Client: My target is single-stranded DNA-binding protein from Phascolarctobacterium, or possibly one domain of it: MNTIYLEGRLVKEPDIIWTESGICIANFKIAENVYAGKDEEGKPKYEPIFHKCVAFGPEAEKIGNDSKKGRIYKIKGTIIPNNYINKEGKKIYDFKFKAEFIEFGALPKQKTEKQPGKKEQAA

My starting design is an antibody Fv: VH: QVQLVQSGAEVKKPGASVKVSCKASGYTFLHFYIQWVRQAPGQGLEWMGEIKPKNGKTEYTENFKDRVTMTRDTSTSTVYMELSSLRSEDTAVYYCARAVGVSRSQRALDVWGQGTLVTVSS VL: DIQMTQSPSSLSASVGDRVTITCGASENIDKGVNWYQQKPGKAPKLLIYGTDNLRDGVPSRFSGSGSGTDFTLTISSLQPEDFATYYCQNAEKRRITFGQGTKVEIK

Here is the predicted structure of the unmutated complex.
């Protein structure tokens, strides 16, 4: 048994799909900006860590209804296996966050474009 | 009961546009992506793109992104695919299909429209 | 993009024969293959999803197997209604790619 708390900004609109039986599935990614030392001018440097997430049922529907890129998501859930066979045929042991409870936080202050390493403005 | 019904066959000249409709019934329209697949005579299946009915967002394959526009009308549960600047090689049957999730990340096309033949000739 | 390569492109078989169609992926896609049947003048029909899961209402003579890059559709005892073209599809990526198809004809 495990419990994970994660807070970060939604990277892009979640991938929402429904099963034939009516179960909603949301796949999404959260960016956590982590302190990474100082830049050449002595100012704090932050780099993103990306977390792969999945939600099912009512929580997935809630995410689908709030698809605002850059919004803070506060997630409580569990680490689950995300193992796969890579393109070289090796089994990769990976994990994903299963979001069981989601609380929405601050909205983004302005629209952001995809740029590696760029920090988003805080709400 | 789940059904996708497409508009009828069309004959077009090179340079024209065509707009094919796909009316959904028997399920919650806003839940499921609709994908478009075409098939030239005697050829295989070619994926063109998809639309999310809930918000109208689209994704197109590179080959079509400059010529295709997919839209939807939520009040009539209908999606549309418009292909512009038609050429003779665009002669094909155009299918719409409902995408369902079959696992966390996998999808399948479980219900298909009957197809719409678009013929492009001089 | 992931290329899906089917083999053979066509085959001739008799009623009662065991038929095997293969599909190769250009990258490892684990078990992310769907199979479709298409009869002349008709839309494709989903038979198998996720490599080996039969869709409800599909006869048990159809089966799928494989993982990684190599996948197989098998018809254990061919019936008259099984003469059609079969397509594999990559299910693991948002961008859909199909194999070129395998036509199964009556001998």
């Amino acid at each position: 048994m495990n419990t994970i708390y994660l807070e970060g900004r939604l990277v892009k609109e979640p991938d929402i799909i429904w099963t034939e039986s009516g179960i909603c599935i949301a796949n999404f990614k959260i960016a956590e900006n982590v302190y990474a030392g100082k830049d050449e001018e002595g100012k704090p440097k932050y780099e993103p860590i990306f977390h792969k997430c999945v939600a099912f049922g009512p929580e997935a529907e809630k995410i689908g209804n709030d698809s605002k890129k850059g919004r803070i998501y506060k997630i409580k859930g569990t680490i689950i296996p995300n193992n796969y066979i890579n393109k070289e045929g090796k089994k990769i042991y990976d994990f994903k966050f299963k979001a069981e409870f989601i609380e929405f936080g601050a909205l983004p202050k302005q629209k952001t474009e995809k740029q590696p390493g760029k920090k988003e403005q805080a709400a | 009961q789940v059904q996708l019904v497409q508009s009828g066959a069309e004959v077009k000249k090179p340079g024209a546009s065509v707009k094919v409709s796909c009316k959904a019934s028997g399920y919650t329209f806003l839940h499921f992506y609709i994908q478009w697949v075409r098939q030239a005579p005697g050829q295989g299946l070619e994926w063109m793109g998809e639309i999310k009915p809930k918000n109208g967002k689209t994704e197109y394959t590179e080959n079509f992104k400059d010529r295709v526009t997919m839209t939807r009308d939520t009040s009539t549960s209908t999606v549309y695919m418009e292909l512009s600047s038609l050429r003779s090689e665009d002669t094909a049957v155009y299918y719409c299909a409902r995408a369902v999730g079959v696992s966390r990340s996998q999808r399948a096309l479980d219900v298909w429209g009957q197809g719409t033949l678009v013929t492009v000739s001089s | 993009d992931i290329q899906m390569t089917q083999s053979p492109s066509s085959l001739s078989a008799s009623v009662g024969d065991r038929v095997t169609i293969t599909c190769g992926a250009s990258e490892n896609i684990d078990k992310g293959v769907n199979w479709y049947q298409q009869k002349p003048g008709k839309a494709p029909k989903l038979l198998i999803y996720g490599t080996d899961n039969l869709r409800d209402g599909v006869p048990s003579r159809f089966s799928g197997s494989g993982s990684g890059t190599d996948f197989t559709l098998t018809i254990s005892s061919l019936q008259p209604e099984d003469f059609a073209t079969y397509y594999c599809q990559n299910a693991e990526k948002r961008r859909i790619t199909f194999g070129q198809g395998t036509k199964v004809e009556i001998k």

How does it sit?

Consultant: Nothing here has been made or assayed; structures and binding effects alike are predictions. Numbering is sequential along each chain. Binder residues carry HC (heavy chain) or LC (light chain), and the rest are the target's.

HC His31 and HC Phe32 lie against Trp18, whose backbone hydrogen-bonds to that of HC Gly101. HC Arg104 rests on Val54 and Phe56, and HC Arg107 pairs with Asp15. Nearby HC lysines meet Glu13 and Asn65, while LC Asn28 touches Ile85 and Asn86.

Client: What about HC phenylalanine 32 to leucine, HC valine 100 to isoleucine and LC aspartate 30 to glutamate?

Consultant: HC Phe32 covers Trp18 and Thr19, HC Val100 grazes Trp18 and Glu20, and LC Asp30 has no steady partner. Predicted binding is weaker. The mutant has no reliable placement, so losing the aromatic ring is only a suspect.

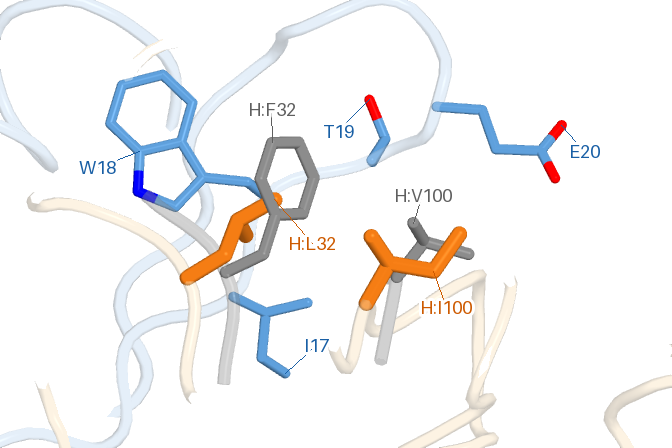
HC valine 100 to isoleucine and HC phenylalanine 32 to leucine near Trp18 and Thr19, with old side chains gray, new ones orange and target residues blue. In every panel, a dashed line is a polar contact in that particular model; some don't hold up in repeat predictions, and the text doesn't count them.

Client: And LC glutamate 27 to methionine?

Consultant: The glutamate just brushes Lys87. Computed binding goes down, and the docking becomes uncertain. A loose charge attraction may be lost, but so faint a contact explains little.

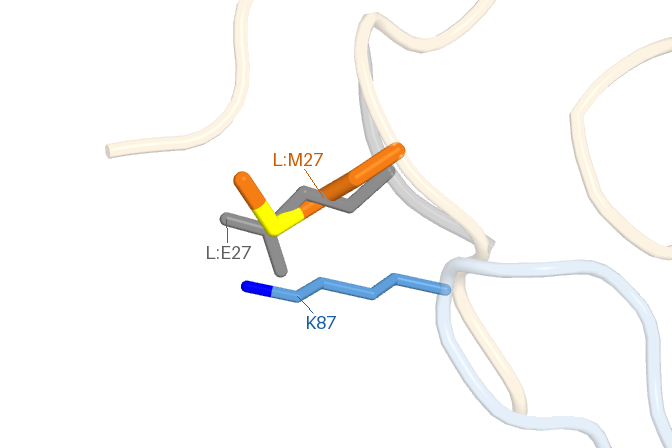
LC glutamate 27 to methionine beside Lys87, overlaid on the earlier design's pose.

Client: How does HC serine 105 to glutamate fare?

Consultant: The serine hardly reaches Asn27. With the swap, the modelled interface improves. The longer, acidic side chain forms a salt bridge with Lys96, the likely source of the gain. HC Arg104 also picks up Ile80, though HC Lys54 releases Asn65. This mutant becomes the incumbent.

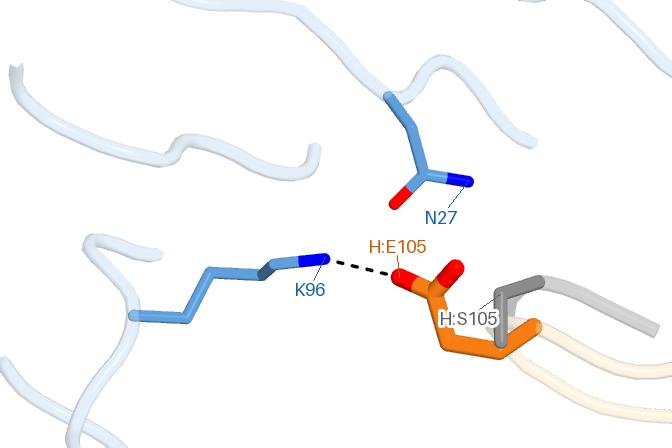
HC serine 105 to glutamate, with Asn27 and Lys96.

Client: Suppose I combine HC glycine 101 to valine, HC aspartate 110 to threonine and LC arginine 94 to aspartate?

Consultant: HC Gly101 holds the Trp18 backbone, HC Asp110 sits near the like-charged Glu20, and LC Arg94 makes no lasting contact. Predicted affinity is lower, with no trustworthy pose. Branched valine might crowd the backbone pairing, but the swaps cannot be separated.

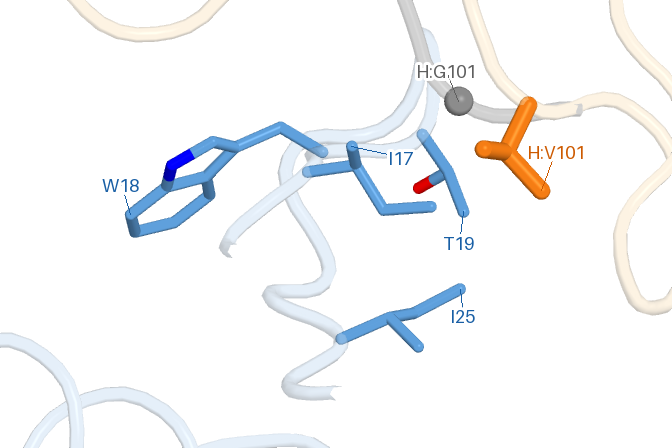
HC glycine 101 to valine among Ile17, Trp18, Thr19 and Ile25.

Client: What of HC histidine 31 to isoleucine, HC serine 103 to tryptophan and HC arginine 107 to isoleucine?

Consultant: HC His31 leans on Trp18, HC Ser103 skims Ile25, and HC Arg107 bridges to Asp15 while touching Ile17. The modelled interface deteriorates. Tryptophan may be too bulky here, though the geometry is too uncertain to tell.

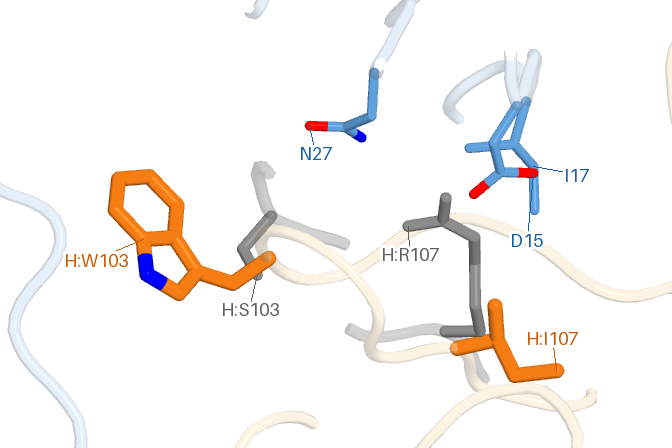
HC serine 103 to tryptophan and HC arginine 107 to isoleucine near Asp15, Ile17 and Asn27, overlaid on the earlier pose.

Client: And HC phenylalanine 32 to tyrosine, HC glycine 101 to proline and HC serine 103 to histidine?

Consultant: HC Phe32 and HC Gly101 both engage Trp18, while HC Ser103 grazes Ile25. Predicted binding is much weaker, and no convincing arrangement emerges. Proline has no backbone NH to donate, so it could disrupt the pairing with Trp18.

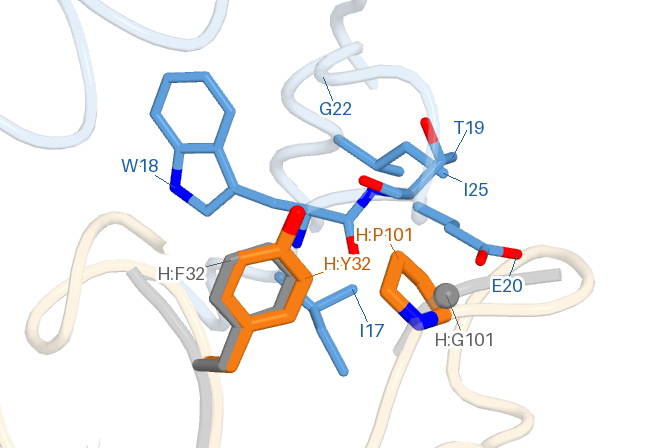
HC glycine 101 to proline and HC phenylalanine 32 to tyrosine near Trp18 and Thr19, overlaid on the earlier pose.

Client: What if HC phenylalanine 32 to tyrosine comes with LC aspartate 30 to asparagine?

Consultant: The ring lies on Trp18, and the aspartate has no regular partner. Computed binding goes up. HC Tyr32 contacts Trp18 and Thr19 and hydrogen-bonds to the Thr19 backbone. LC Asn30 meets Tyr84 and bonds to the Ile85 backbone. Either new bond may help. HC Lys54 regains Asn65, while LC Lys93 loses a salt bridge to Asp15. This is the new incumbent.

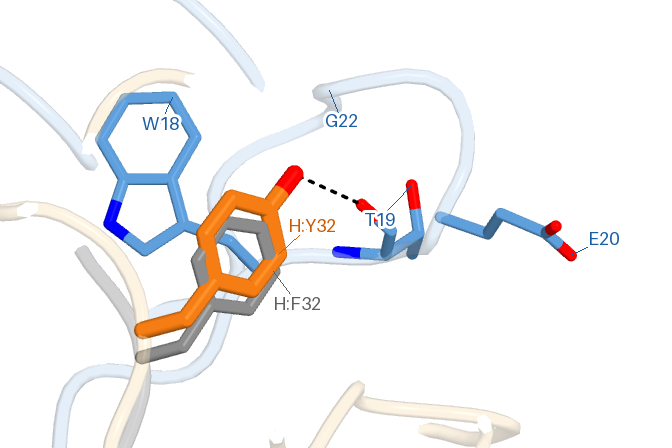
HC phenylalanine 32 to tyrosine, with Trp18, Thr19, Glu20 and Gly22.

Client: How about HC tyrosine 33 to phenylalanine?

Consultant: The tyrosine only lightly touches Asp15 and Ile16. Predicted binding is sharply reduced, leaving the pose in doubt. Only a hydroxyl is removed, which suggests this spot favors a polar tip, though the contacts don't explain so large a drop.

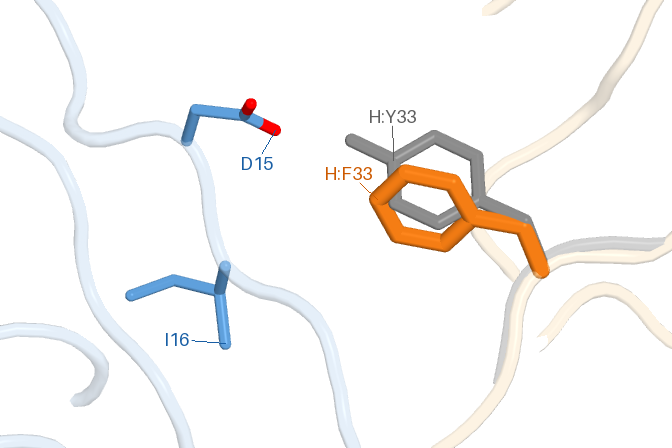
HC tyrosine 33 to phenylalanine beside Asp15 and Ile16, overlaid on the earlier pose.

Client: And HC histidine 31 to arginine?

Consultant: The histidine rests against Trp18. Predicted binding is essentially unchanged. Arginine lies on the same ring, apparently doing the same job, and the incumbent stays.

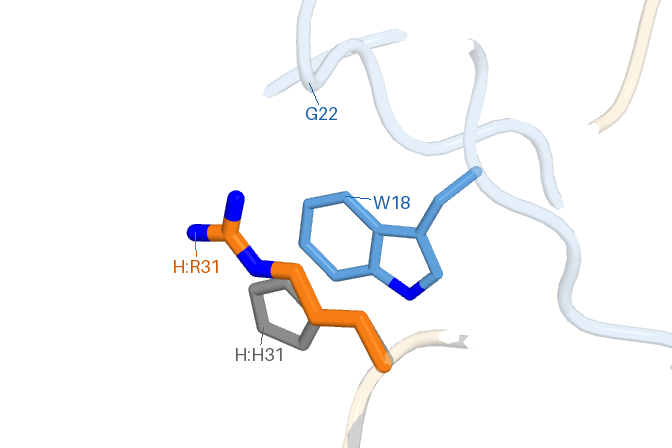
HC histidine 31 to arginine, with Trp18 and Gly22.

Client: What about HC glycine 101 to alanine, HC glutamine 106 to lysine and LC asparagine 28 to arginine?

Consultant: HC Gly101 pairs with Trp18, HC Gln106 brushes Ile17, and LC Asn28 sits on Ile85. Predicted affinity is far lower. The added positive charges may suit those greasy neighbors poorly, but without a dependable structure the cause is unclear.

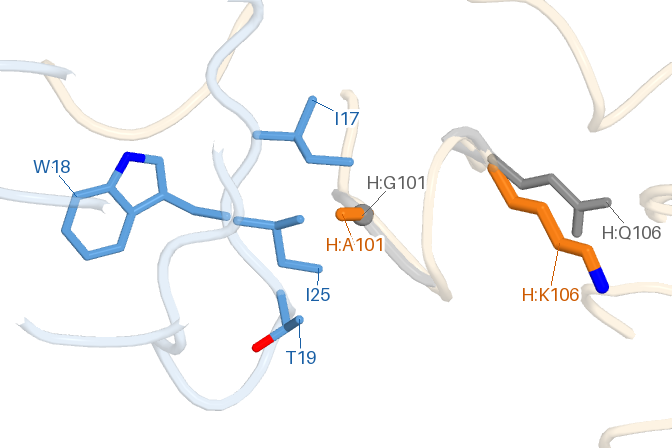
HC glycine 101 to alanine and HC glutamine 106 to lysine near Ile17 and Trp18, overlaid on the earlier pose.

Client: And HC histidine 31 to arginine, HC glycine 101 to alanine and HC arginine 107 to isoleucine together?

Consultant: HC His31 and HC Gly101 meet Trp18, and HC Arg107 contacts Asp15 and Ile17. Predicted binding is stronger, making this the incumbent. HC Ala101 keeps the backbone bond and nestles against Ile17, Trp18 and Thr19. HC Ile107 stays on Ile17, and HC Arg31 on Trp18. LC Arg94 takes over Asp15 and HC Arg104 bonds to Asn82, though LC Arg55 loses a salt bridge to Glu20.

Since HC Arg31 alone is neutral, closer nonpolar packing is a plausible reason. Both HC Ala101 and HC Ile107 also appear in losing mutants, so accompanying swaps matter.

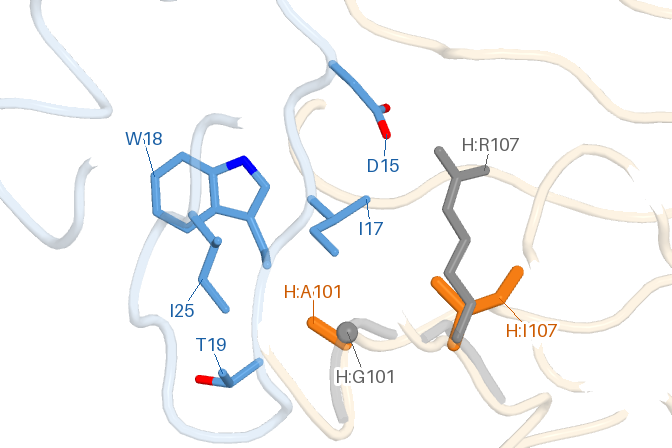
HC glycine 101 to alanine and HC arginine 107 to isoleucine, with Asp15, Ile17, Trp18 and Thr19.

Client: How do HC arginine 104 to glycine and HC glutamate 105 to serine fare?

Consultant: The arginine covers Val54 and Phe56 and hydrogen-bonds to Asn27, Pro81 and Asn82. It sits near the like-charged Lys96, which the glutamate pairs with. Computed binding goes down. Both replacements merely skim the target, probably costing the hydrophobic cover and the salt bridge. HC Lys57 also loses Glu13, and LC Asn30 its bond to Ile85.

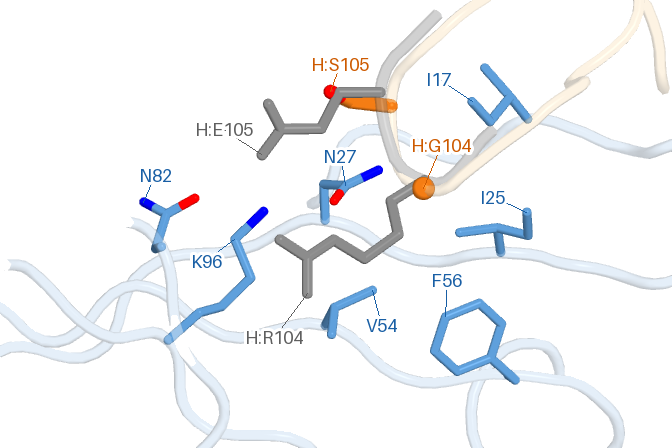
HC arginine 104 to glycine and HC glutamate 105 to serine, with Asn27, Val54, Phe56 and Lys96.

Client: What about HC tyrosine 33 to arginine with HC arginine 104 to proline?

Consultant: HC Tyr33 grazes Asp15 and Ile16, while HC Arg104 spans Val54 and Phe56 amid its hydrogen bonds. Predicted affinity is about the same, so the incumbent holds. HC Arg33, also polar at its tip, bridges to Asp15. HC Pro104 lies on Ile25, Val54 and Phe56 and keeps the backbone bond to Asn27. Covering that patch may matter more than charge, although one swap could be offsetting the other.

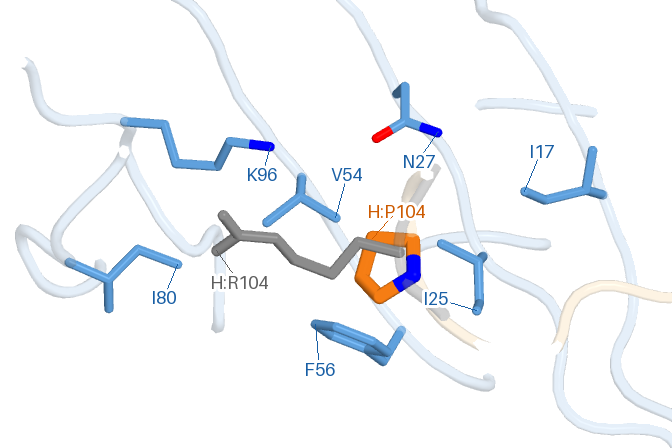
HC arginine 104 to proline, with Ile25, Asn27, Val54 and Phe56.

Client: And HC tyrosine 32 to alanine with HC aspartate 110 to isoleucine?

Consultant: The tyrosine grips Trp18 and Thr19, and the aspartate lies near Glu20. The modelled interface deteriorates badly. HC Ile110 touches Glu20 and HC Tyr33 gains Ile16 and Ile17, but HC Ala32 holds nothing steadily. HC Ala101 loses its packing on Trp18, as does LC Asn30 on Tyr84. The missing ring likely outweighs any relief from charge repulsion.

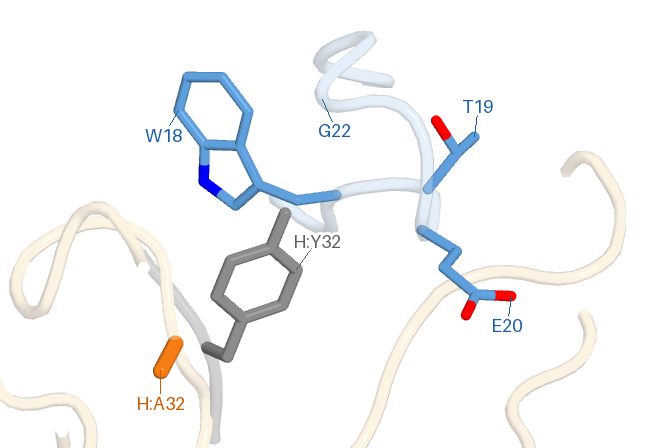
HC tyrosine 32 to alanine, with Trp18, Thr19, Glu20 and Gly22.

Client: Which design comes out best?

Consultant: The one carrying HC Arg31, HC Tyr32, HC Ala101, HC Glu105, HC Ile107 and LC Asn30. Its predicted binding is far stronger than the start's, with a confidently modelled interface: VH: QVQLVQSGAEVKKPGASVKVSCKASGYTFLRYYIQWVRQAPGQGLEWMGEIKPKNGKTEYTENFKDRVTMTRDTSTSTVYMELSSLRSEDTAVYYCARAVAVSREQIALDVWGQGTLVTVSS VL: DIQMTQSPSSLSASVGDRVTITCGASENINKGVNWYQQKPGKAPKLLIYGTDNLRDGVPSRFSGSGSGTDFTLTISSLQPEDFATYYCQNAEKRRITFGQGTKVEIK

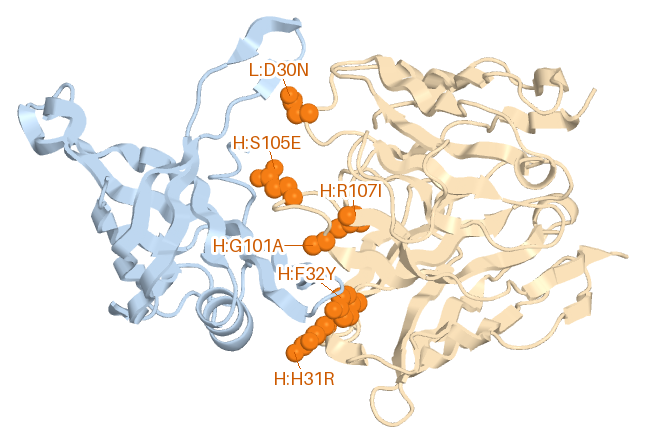
The whole final complex, with the target pale blue, the binder pale orange and side chains that differ from the start as orange spheres.

Client: So what does this target want?

Consultant: Along the strand from Ile17 to Thr19, the predictions favor an aromatic at HC 32, preferably tyrosine, a small residue at HC 101 that preserves backbone pairing, and nonpolar contact from HC 107. HC 31 accepts histidine or arginine. They also favor an HC 104 side chain covering Val54 and Phe56, an acid at HC 105 facing Lys96, positive partners for Glu13 and Asp15, and LC asparagines at 28 and 30 bonding to the backbone around Ile85.

They disfavor removing the polar tip at HC 33 or the acid at LC 27. Less certainly, because those swaps come in groups, avoid stripping down HC 32 or HC 104, placing valine or proline at HC 101, or enlarging HC 103.